A phenylalanine lies in a loop of our target, and two helices of the starting binder gather around it. The target is a TlpA family protein disulfide reductase from Mucilaginibacter segetis, and the binder is a three-helix miniprotein of 65 residues. Every structure and every shift in binding we discuss comes from computation, with no measurement to confirm it.

The target sequence: MLKGRNIKTDYSKNQYTLINFWASYCVPCRQENADLRQLYDKYKNKGFNIVSISIDENKDYWRQASRQDSIPWLNIAELTEQQGSKNIKNFAVKIIPSNYLIDSKGRIIAKDVSFTDLKKQVSENIE

The starting binder: PIDVRAEAEEALKDPETRAEYDSILRRFEAGEIEFEGGKVDYDMFLIALVAALAVYNMQRRAKQQ

Computed backbone of the complex, before any changes:
Amino acid sequence: MLKGRNIKTDYSKNQYTLINFWASYCVPCRQENADLRQLYDKYKNKGFNIVSISIDENKDYWRQASRQDSIPWLNIAELTEQQGSKNIKNFAVKIIPSNYLIDSKGRIIAKDVSFTDLKKQVSENIE
Amino acid sequence: PIDVRAEAEEALKDPETRAEYDSILRRFEAGEIEFEGGKVDYDMFLIALVAALAVYNMQRRAKQQ
């Protein structure tokens, strides 16, 4: 028995959370994963978090790409699809690459941030 | 700045979207959602789900304008 849940997200554990939309077939996405990994490894315990959401429809391709790119942060494919199921739209964005930078108060403060600008934001503002 | 929770809550006013949201949470609690990388707990999963829902709503609103 599950009640409908009030939304109780807590972004306050991190000064910045990057929501990254990608897919296994997206060459620019794959290239950015390596850059993001270096930044994440440096700041993951200093208030920087990444969550990747794949729009892949083939979970095997998503799984293989995730492992090839050695993604160390939470990475989820297909938040909305089920077995032979409903025609409910995917919650994920259809245009990739795309990303959203969220502050500690749960507000989107930047959209489609380049890696260069992200690195600058994180390195200059995380204490 | 756009409030993620507010966008997600607006999306949940649609009954089909609410049903999908509830279904995804049920599947997570049943251990049916596949993850790669990182640790996952309820709080981290909810951050991901709500962000996806918020982005969905933002895109939907932009198309209606």

That phenylalanine is the target's Phe91. The binder's helix 1 lies beside target Ile7 and Ile108, its loop after helix 2 runs along target Leu74 to Ile76, and its helix 3 covers hydrophobic strand residues. Each variant modifies the incumbent, the best design so far, initially this starting binder.

## Variant 1: Along helix 3

Arg27→His/Lys39→Arg/Leu53→Met/Val55→Leu is far inferior by the score. Binder Met53 still meets target Phe91, and Leu55 keeps the valine's partners, target Phe21, Val93 and Tyr100. The other two positions only graze the target. A longer residue at 55 may fit less well, but the contacts do not explain so large a drop.

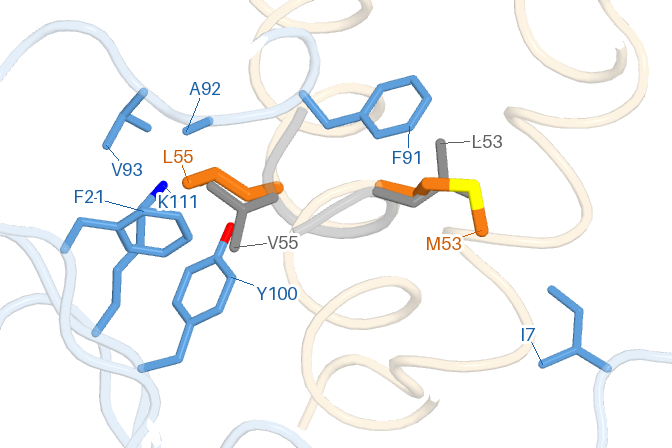
Val55→Leu and Leu53→Met near target Phe21, Phe91, Val93 and Tyr100, with old side chains gray, new ones orange and target residues blue. These views use one predicted model apiece and draw its polar contacts as dashes; the text goes by what most predictions agree on, which may be fewer bonds.

## Variant 2: Positions 29 and 51

Glu29→Gln/Ala51→Glu is a much poorer predicted binder. Binder position 29 lets go of target Leu2. At 51, a methyl group resting on target Ile19 becomes a carboxylate among target Tyr11, Ile19 and Ile102. Stripping water from a charge in such greasy surroundings is costly, making Glu51 the likelier culprit.

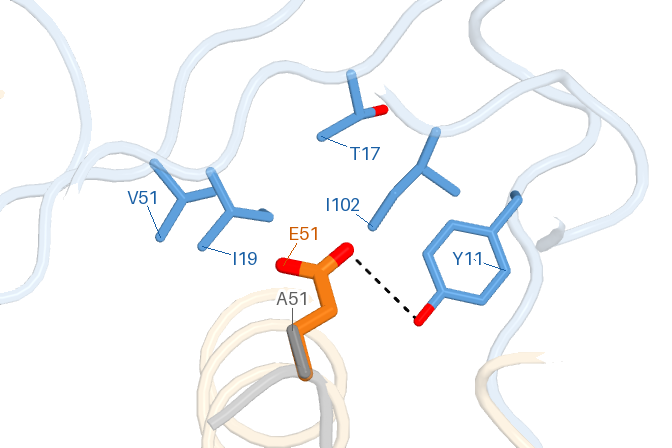
Ala51→Glu beside target Tyr11, Ile19 and Ile102.

## Variant 3: The target's N-terminal loop

Arg5→Gln/Val50→Ser is predicted to be harmless, with no clear gain, so the incumbent stays. Binder Gln5 hydrogen-bonds to the backbone of target Ile7, as arginine did, and also to that of Thr9. Binder Ser50 trades packing on target Thr9 for a hydrogen bond to Tyr11. Polar gains may offset lost packing.

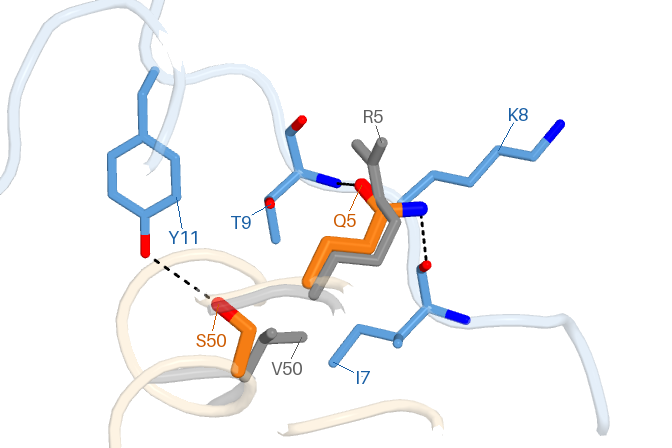
Arg5→Gln and Val50→Ser with target Ile7, Lys8, Thr9 and Tyr11.

## Variant 4: Facing the target helix

The calculation disfavors Pro1→Ile/Glu36→Asp/Leu46→Met/Val55→Ile. Binder Asp36 keeps its backbone bond to target Asn75 but no longer reaches Arg63, Ser66 or Arg67. Met46 loses target Thr9 and Ile55 loses target Val93, while position 1 stays on target Arg107. Packing thins in several places, and we cannot assign the cost to one.

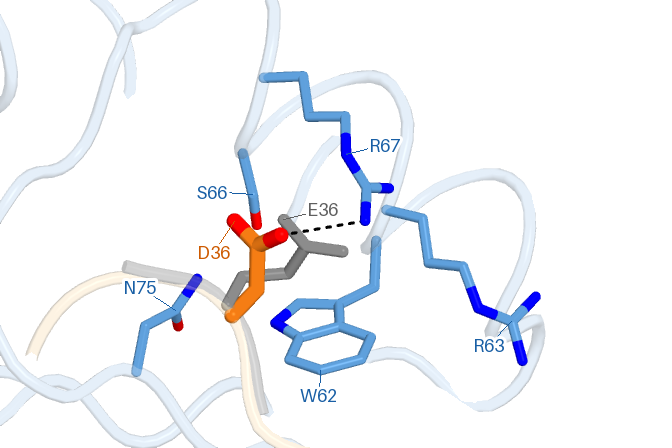
Glu36→Asp with target Trp62, Arg63, Arg67 and Asn75.

## Variant 5: The rim of helix 2

Arg18→Glu/Glu29→His is computed to be neutral. Binder position 18, previously just brushing the target, now leans on its Lys3, while His29 releases target Leu2. Since losing Leu2 carries no evident cost here, suspicion of Glu51 in variant 2 grows.

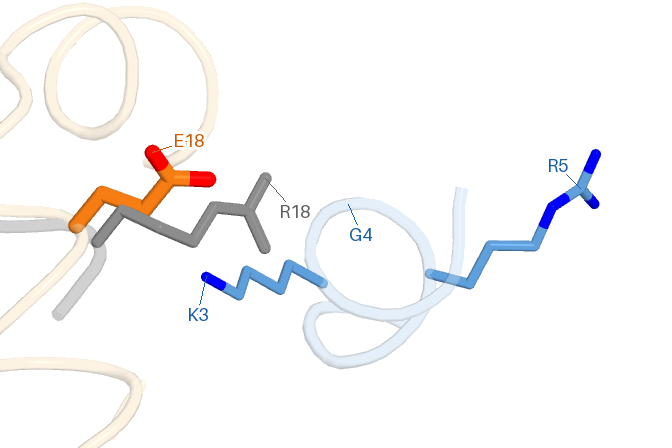
Arg18→Glu near target Lys3, Gly4 and Arg5.

## Variant 6: Helix 1 and the loop

Arg5→Tyr/Ala8→Met/Glu34→Val/Gly38→Phe is predicted to be very harmful. Binder Tyr5 moves to target Lys8 and Tyr11, and Met8 settles on target Ile7 as binder Glu9 and Leu12 leave it. Val34 forfeits the salt bridge to target Arg63. Phe38 touches target Trp73 and Leu74 but loses glycine's backbone bond to Pro72. The new bulk seems to displace useful interactions.

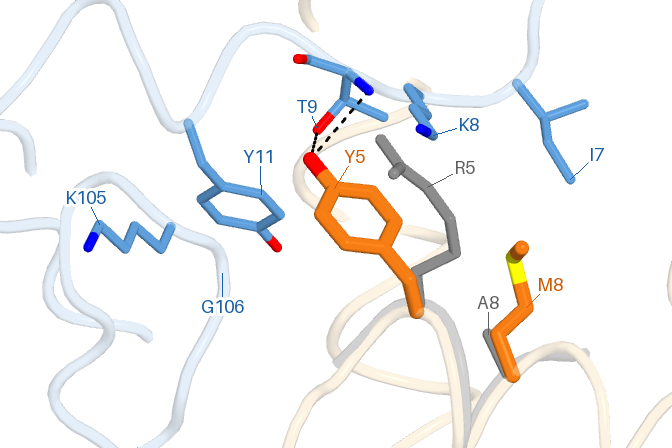
Arg5→Tyr and Ala8→Met near target Ile7, Lys8 and Tyr11.

## Variant 7: Across all three helices

Arg5→Tyr/Leu25→Tyr/Glu29→Ile/Gln59→Asp is inferior by the score. Binder Tyr5 again leaves target Ile7, this time bonding to the backbone of Thr9. Tyr25 picks up target Leu2 as position 29 drops it, and Asp59 loses target Val93. Tyrosine at 5 has now accompanied two setbacks, though never alone.

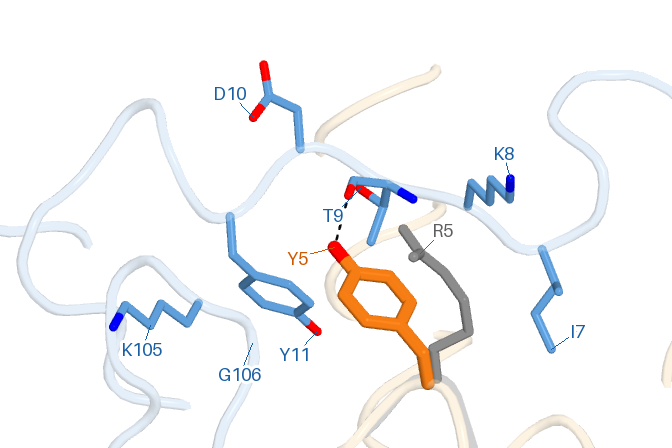
Arg5→Tyr with target Ile7, Lys8, Thr9 and Tyr11.

## Variant 8: Around Phe91

Glu20→Ser/Lys39→Glu/Ala48→Val/Leu49→Pro is computed to be strongly unfavorable. Binder positions 20 and 49 both abandon target Phe91, and 39 remains out of contact. Val48 gains target Val51, Ile53 and Ile76, evidently without compensating. Proline lacks the amide hydrogen a helix needs, so it may also distort helix 3.

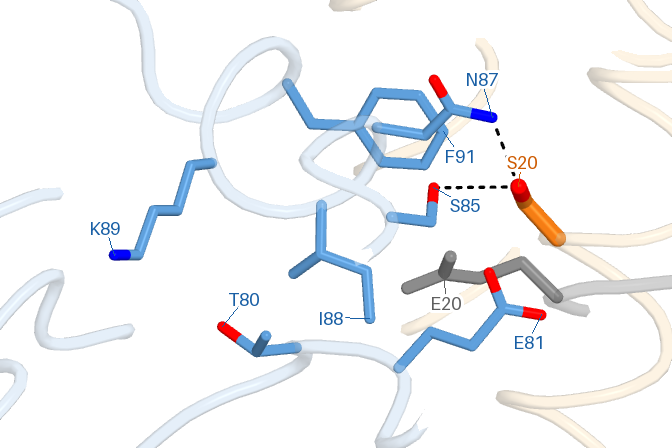
Glu20→Ser near target Ile88 and Phe91.

## Variant 9: Beside Leu74

Phe35→Tyr/Met44→Asn is a better predicted binder and becomes the incumbent. Binder Tyr35 stays on target Leu74, though it slips off Ile76 in this model. Asn44 also keeps Leu74 and adds a hydrogen bond to target Asn49, while binder Asp43 pairs with target Lys13. This patch may welcome polar groups, but neither substitution is tested separately.

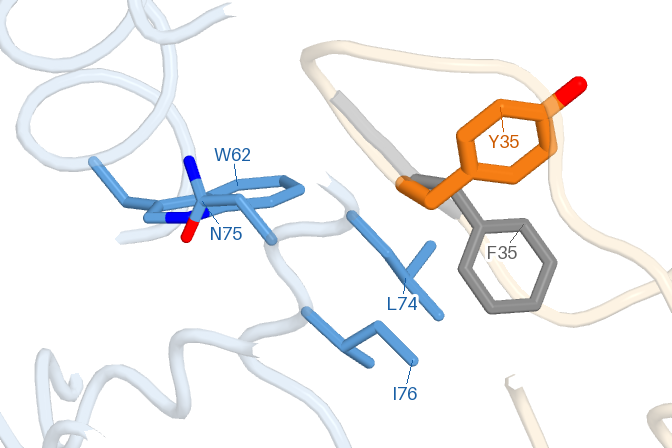
Phe35→Tyr with target Trp62, Leu74 and Ile76.

## Variant 10: Two aromatic rings

Ile24→Trp/Ala52→Phe is disfavored by the calculation. Binder Trp24 leaves target Phe91 for Glu78 and Leu79. Phe52 reaches target Leu79, Thr80, Ile88 and Phe91, where alanine made only glancing contact. Perhaps the two rings overfill a shared space; extra contact need not mean a better fit.

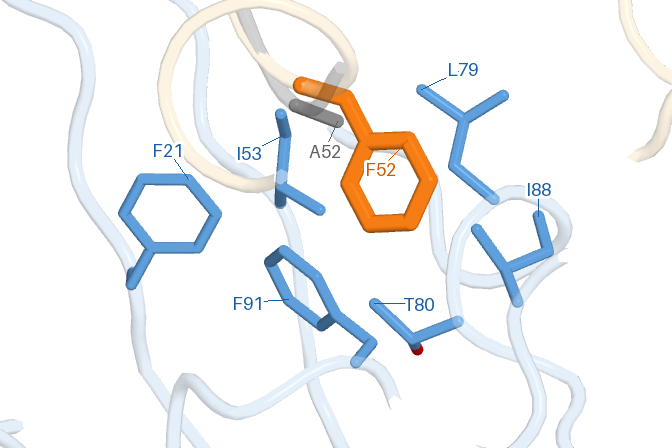
Ala52→Phe among target Leu79, Thr80, Ile88 and Phe91.

## Variant 11: The start of helix 1

Val4→Ala/Arg5→Glu/Tyr21→Leu/Leu46→Ile is predicted to be harmful. Binder Ala4 retains its backbone bond to target Gly106 but loses packing on Ile102. Glu5 swaps target Ile7 for a hydrogen bond to Thr9. Leu21 finds target Met1 and Ile46 finds target Ile7, yet binder Glu9, Leu12 and Val50 all leave that isoleucine. A loosened helix 1 is a plausible cause.

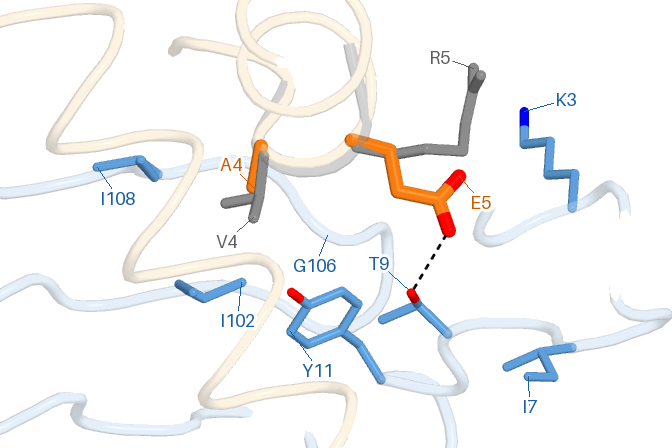
Val4→Ala and Arg5→Glu with target Ile7, Thr9, Ile102 and Gly106.

## Variant 12: Positions 8 and 32

The calculation heavily disfavors Ala8→Ile/Glu32→Lys. Binder position 32 gives up only a faint touch on target Glu78. Ile8 presses on target Ile7, while binder Arg5 loses that residue and Val4 loses target Ile102. As with methionine in variant 6, a larger residue at 8 may wedge its neighbors away.

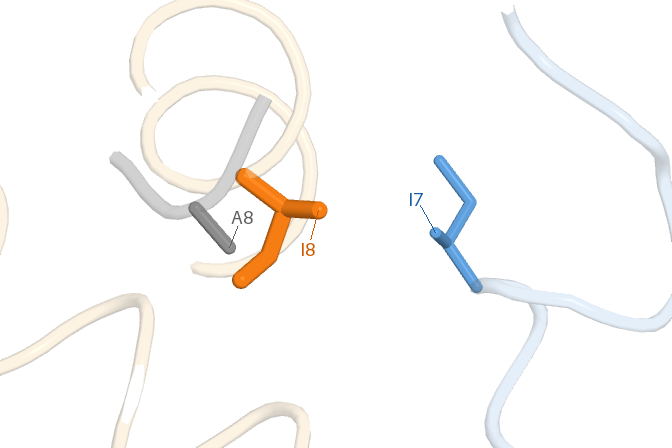
Ala8→Ile against target Ile7.

## Variant 13: Two methionines

Arg18→Met/Glu29→Met is level with the incumbent by the score. Binder Met18 rests on target Arg5, and position 29 has no lasting contact before or after. Both look tolerant. Binder Asn44's bond to target Asn49 and Asp43's salt bridge vanish too, cautioning us against crediting them for variant 9.

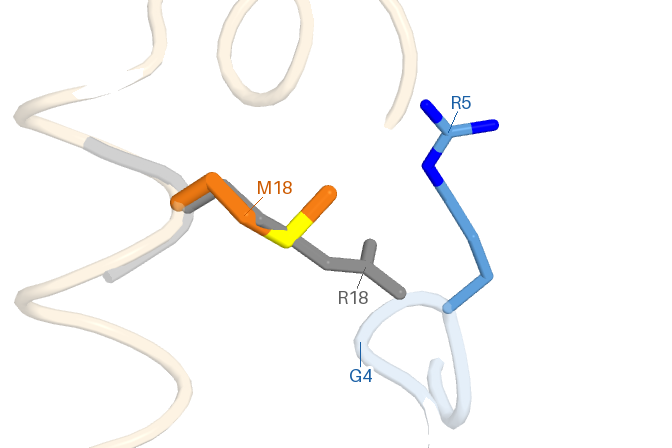
Arg18→Met near target Gly4 and Arg5.

## Variant 14: The entrance to the loop

Pro1→Glu/Arg18→Trp/Ile33→Tyr/Glu34→Val is a far poorer predicted binder. Binder Glu1 pairs with target Arg107 but approaches the like-charged Asp103. Trp18 covers target Leu2 and Lys3, and Tyr33 hydrogen-bonds to target Glu78. Val34 gains packing yet again sacrifices the salt bridge to target Arg63, a loss shared with variant 6 and therefore suspect.

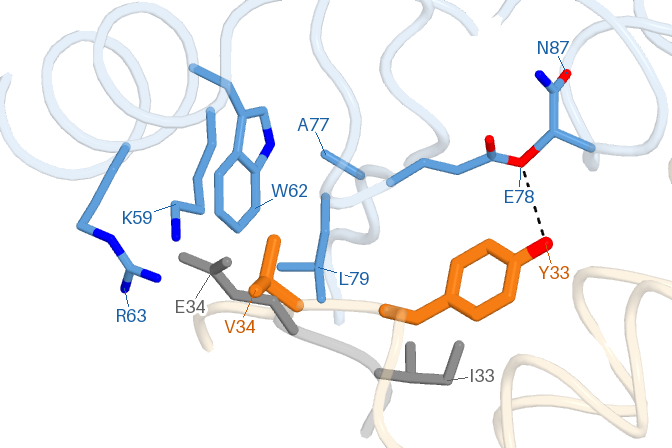
Glu34→Val and Ile33→Tyr with target Lys59, Trp62, Arg63 and Glu78.

## Variant 15: Amides and aliphatics

Arg5→Gln/Thr17→Val/Val40→Leu/Ala52→Gln is superior by the score, and all four substitutions join the incumbent. Binder Gln52 lies against target Phe21, Phe91 and Val93 and hydrogen-bonds to Phe91's backbone, something the phenylalanine side chain in variant 10 could not do. Gln5 bonds to the backbone of target Ile7 and Thr9. Val17 and Leu40 keep target Phe91 and Leu74, respectively. Gln52 offers an attractive explanation, but nothing isolates it.

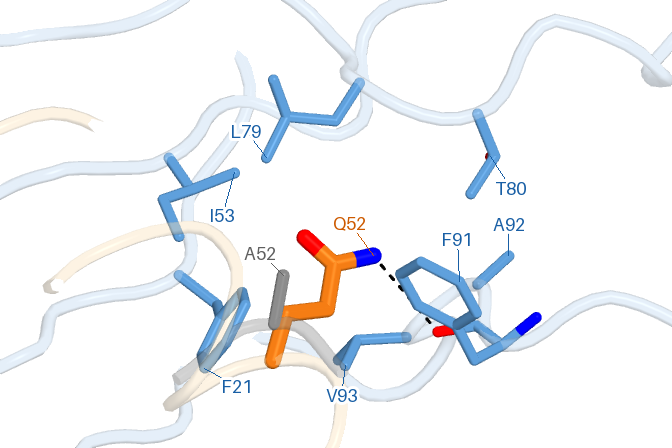
Ala52→Gln with target Phe21, Phe91 and Val93.

## Variant 16: The approach to helix 3

Lys39→Pro/Asp43→Arg is computed to be neither favorable nor unfavorable. Binder position 39 still only skims target Leu74. Position 43, out of contact in the incumbent, now hydrogen-bonds to target Asn14 and the backbone of Asp10. It also sits near the positive target Lys13, so repulsion may cancel the gain.

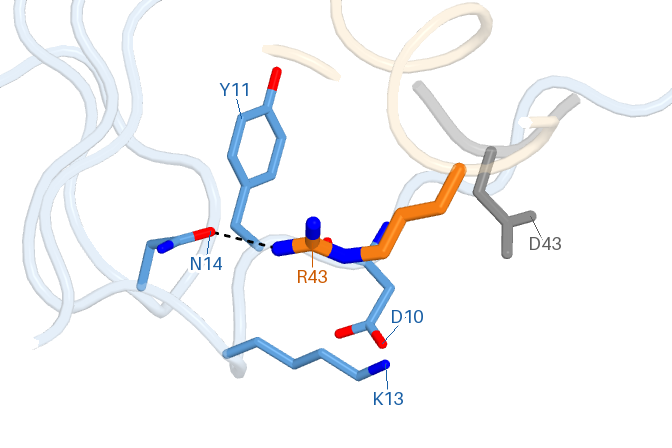
Asp43→Arg near target Asp10, Lys13 and Asn14.

## Variant 17: A charge reversal

Ile2→Lys/Tyr21→Gly/Ile24→Thr/Glu36→Lys is predicted to be harmless but no advance. Binder Lys2 keeps its backbone bond to target Ile108. Gly21 sheds target Gly4 and Ile7, and Thr24 leaves target Phe91 while bonding to the backbone of Leu79. Lys36 loses the salt bridges to target Arg63 and Arg67 but holds the backbone bond to Asn75. Those bridges appear dispensable here, so their absence alone is a weak explanation for variant 4.

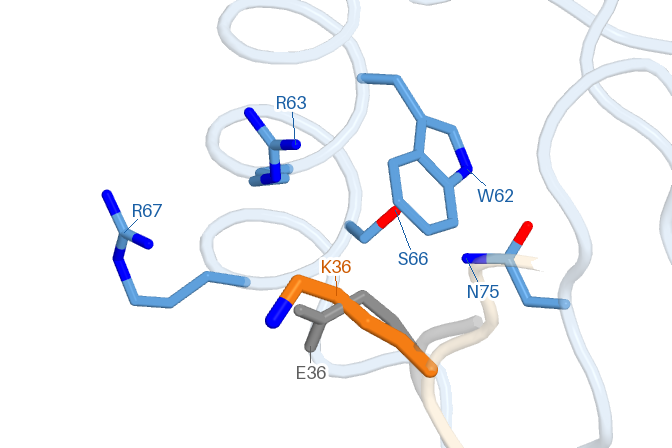
Glu36→Lys with target Trp62, Arg63, Arg67 and Asn75.

## What the target asks of a binder

The best design is variant 15, carrying Arg5→Gln/Thr17→Val/Phe35→Tyr/Val40→Leu/Met44→Asn/Ala52→Gln. It is a better predicted binder than the start, with a confidently modelled interface.

Its sequence: PIDVQAEAEEALKDPEVRAEYDSILRRFEAGEIEYEGGKLDYDNFLIALVAQLAVYNMQRRAKQQ

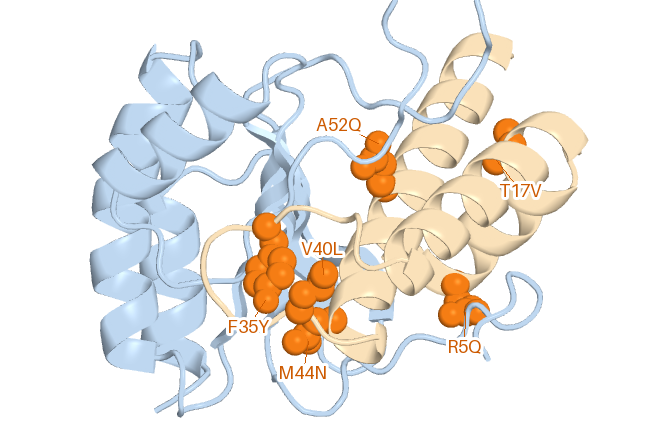
The whole final complex, target pale blue and binder pale orange, with side chains that differ from the start as orange spheres.

Because substitutions always come in groups, these preferences are inferences. The predictions favor surrounding target Phe91 with hydrophobic binder residues such as Val17, Leu49 and Leu53, with Gln52 reaching its backbone. Over the target's strands they favor compact nonpolar residues: binder Val4, Ala51 and Val55. Beside target Ile7, they favor a small residue at binder position 8 and an amide at 5.

In and near the binder's loop, they favor Tyr35, Leu40 and Asn44 against target Leu74, Glu34 facing target Arg63, and backbone hydrogen bonds from positions 36 and 38. Binder positions 18, 29, 39 and 43 accept some quite different side chains, and even 36 tolerates a reversed charge.

What the predictions suggest avoiding in the binder is a charge at 51, proline within helix 3, valine at 34, bulk at 8, tyrosine at 5, and aromatic rings at 24 and 52 together.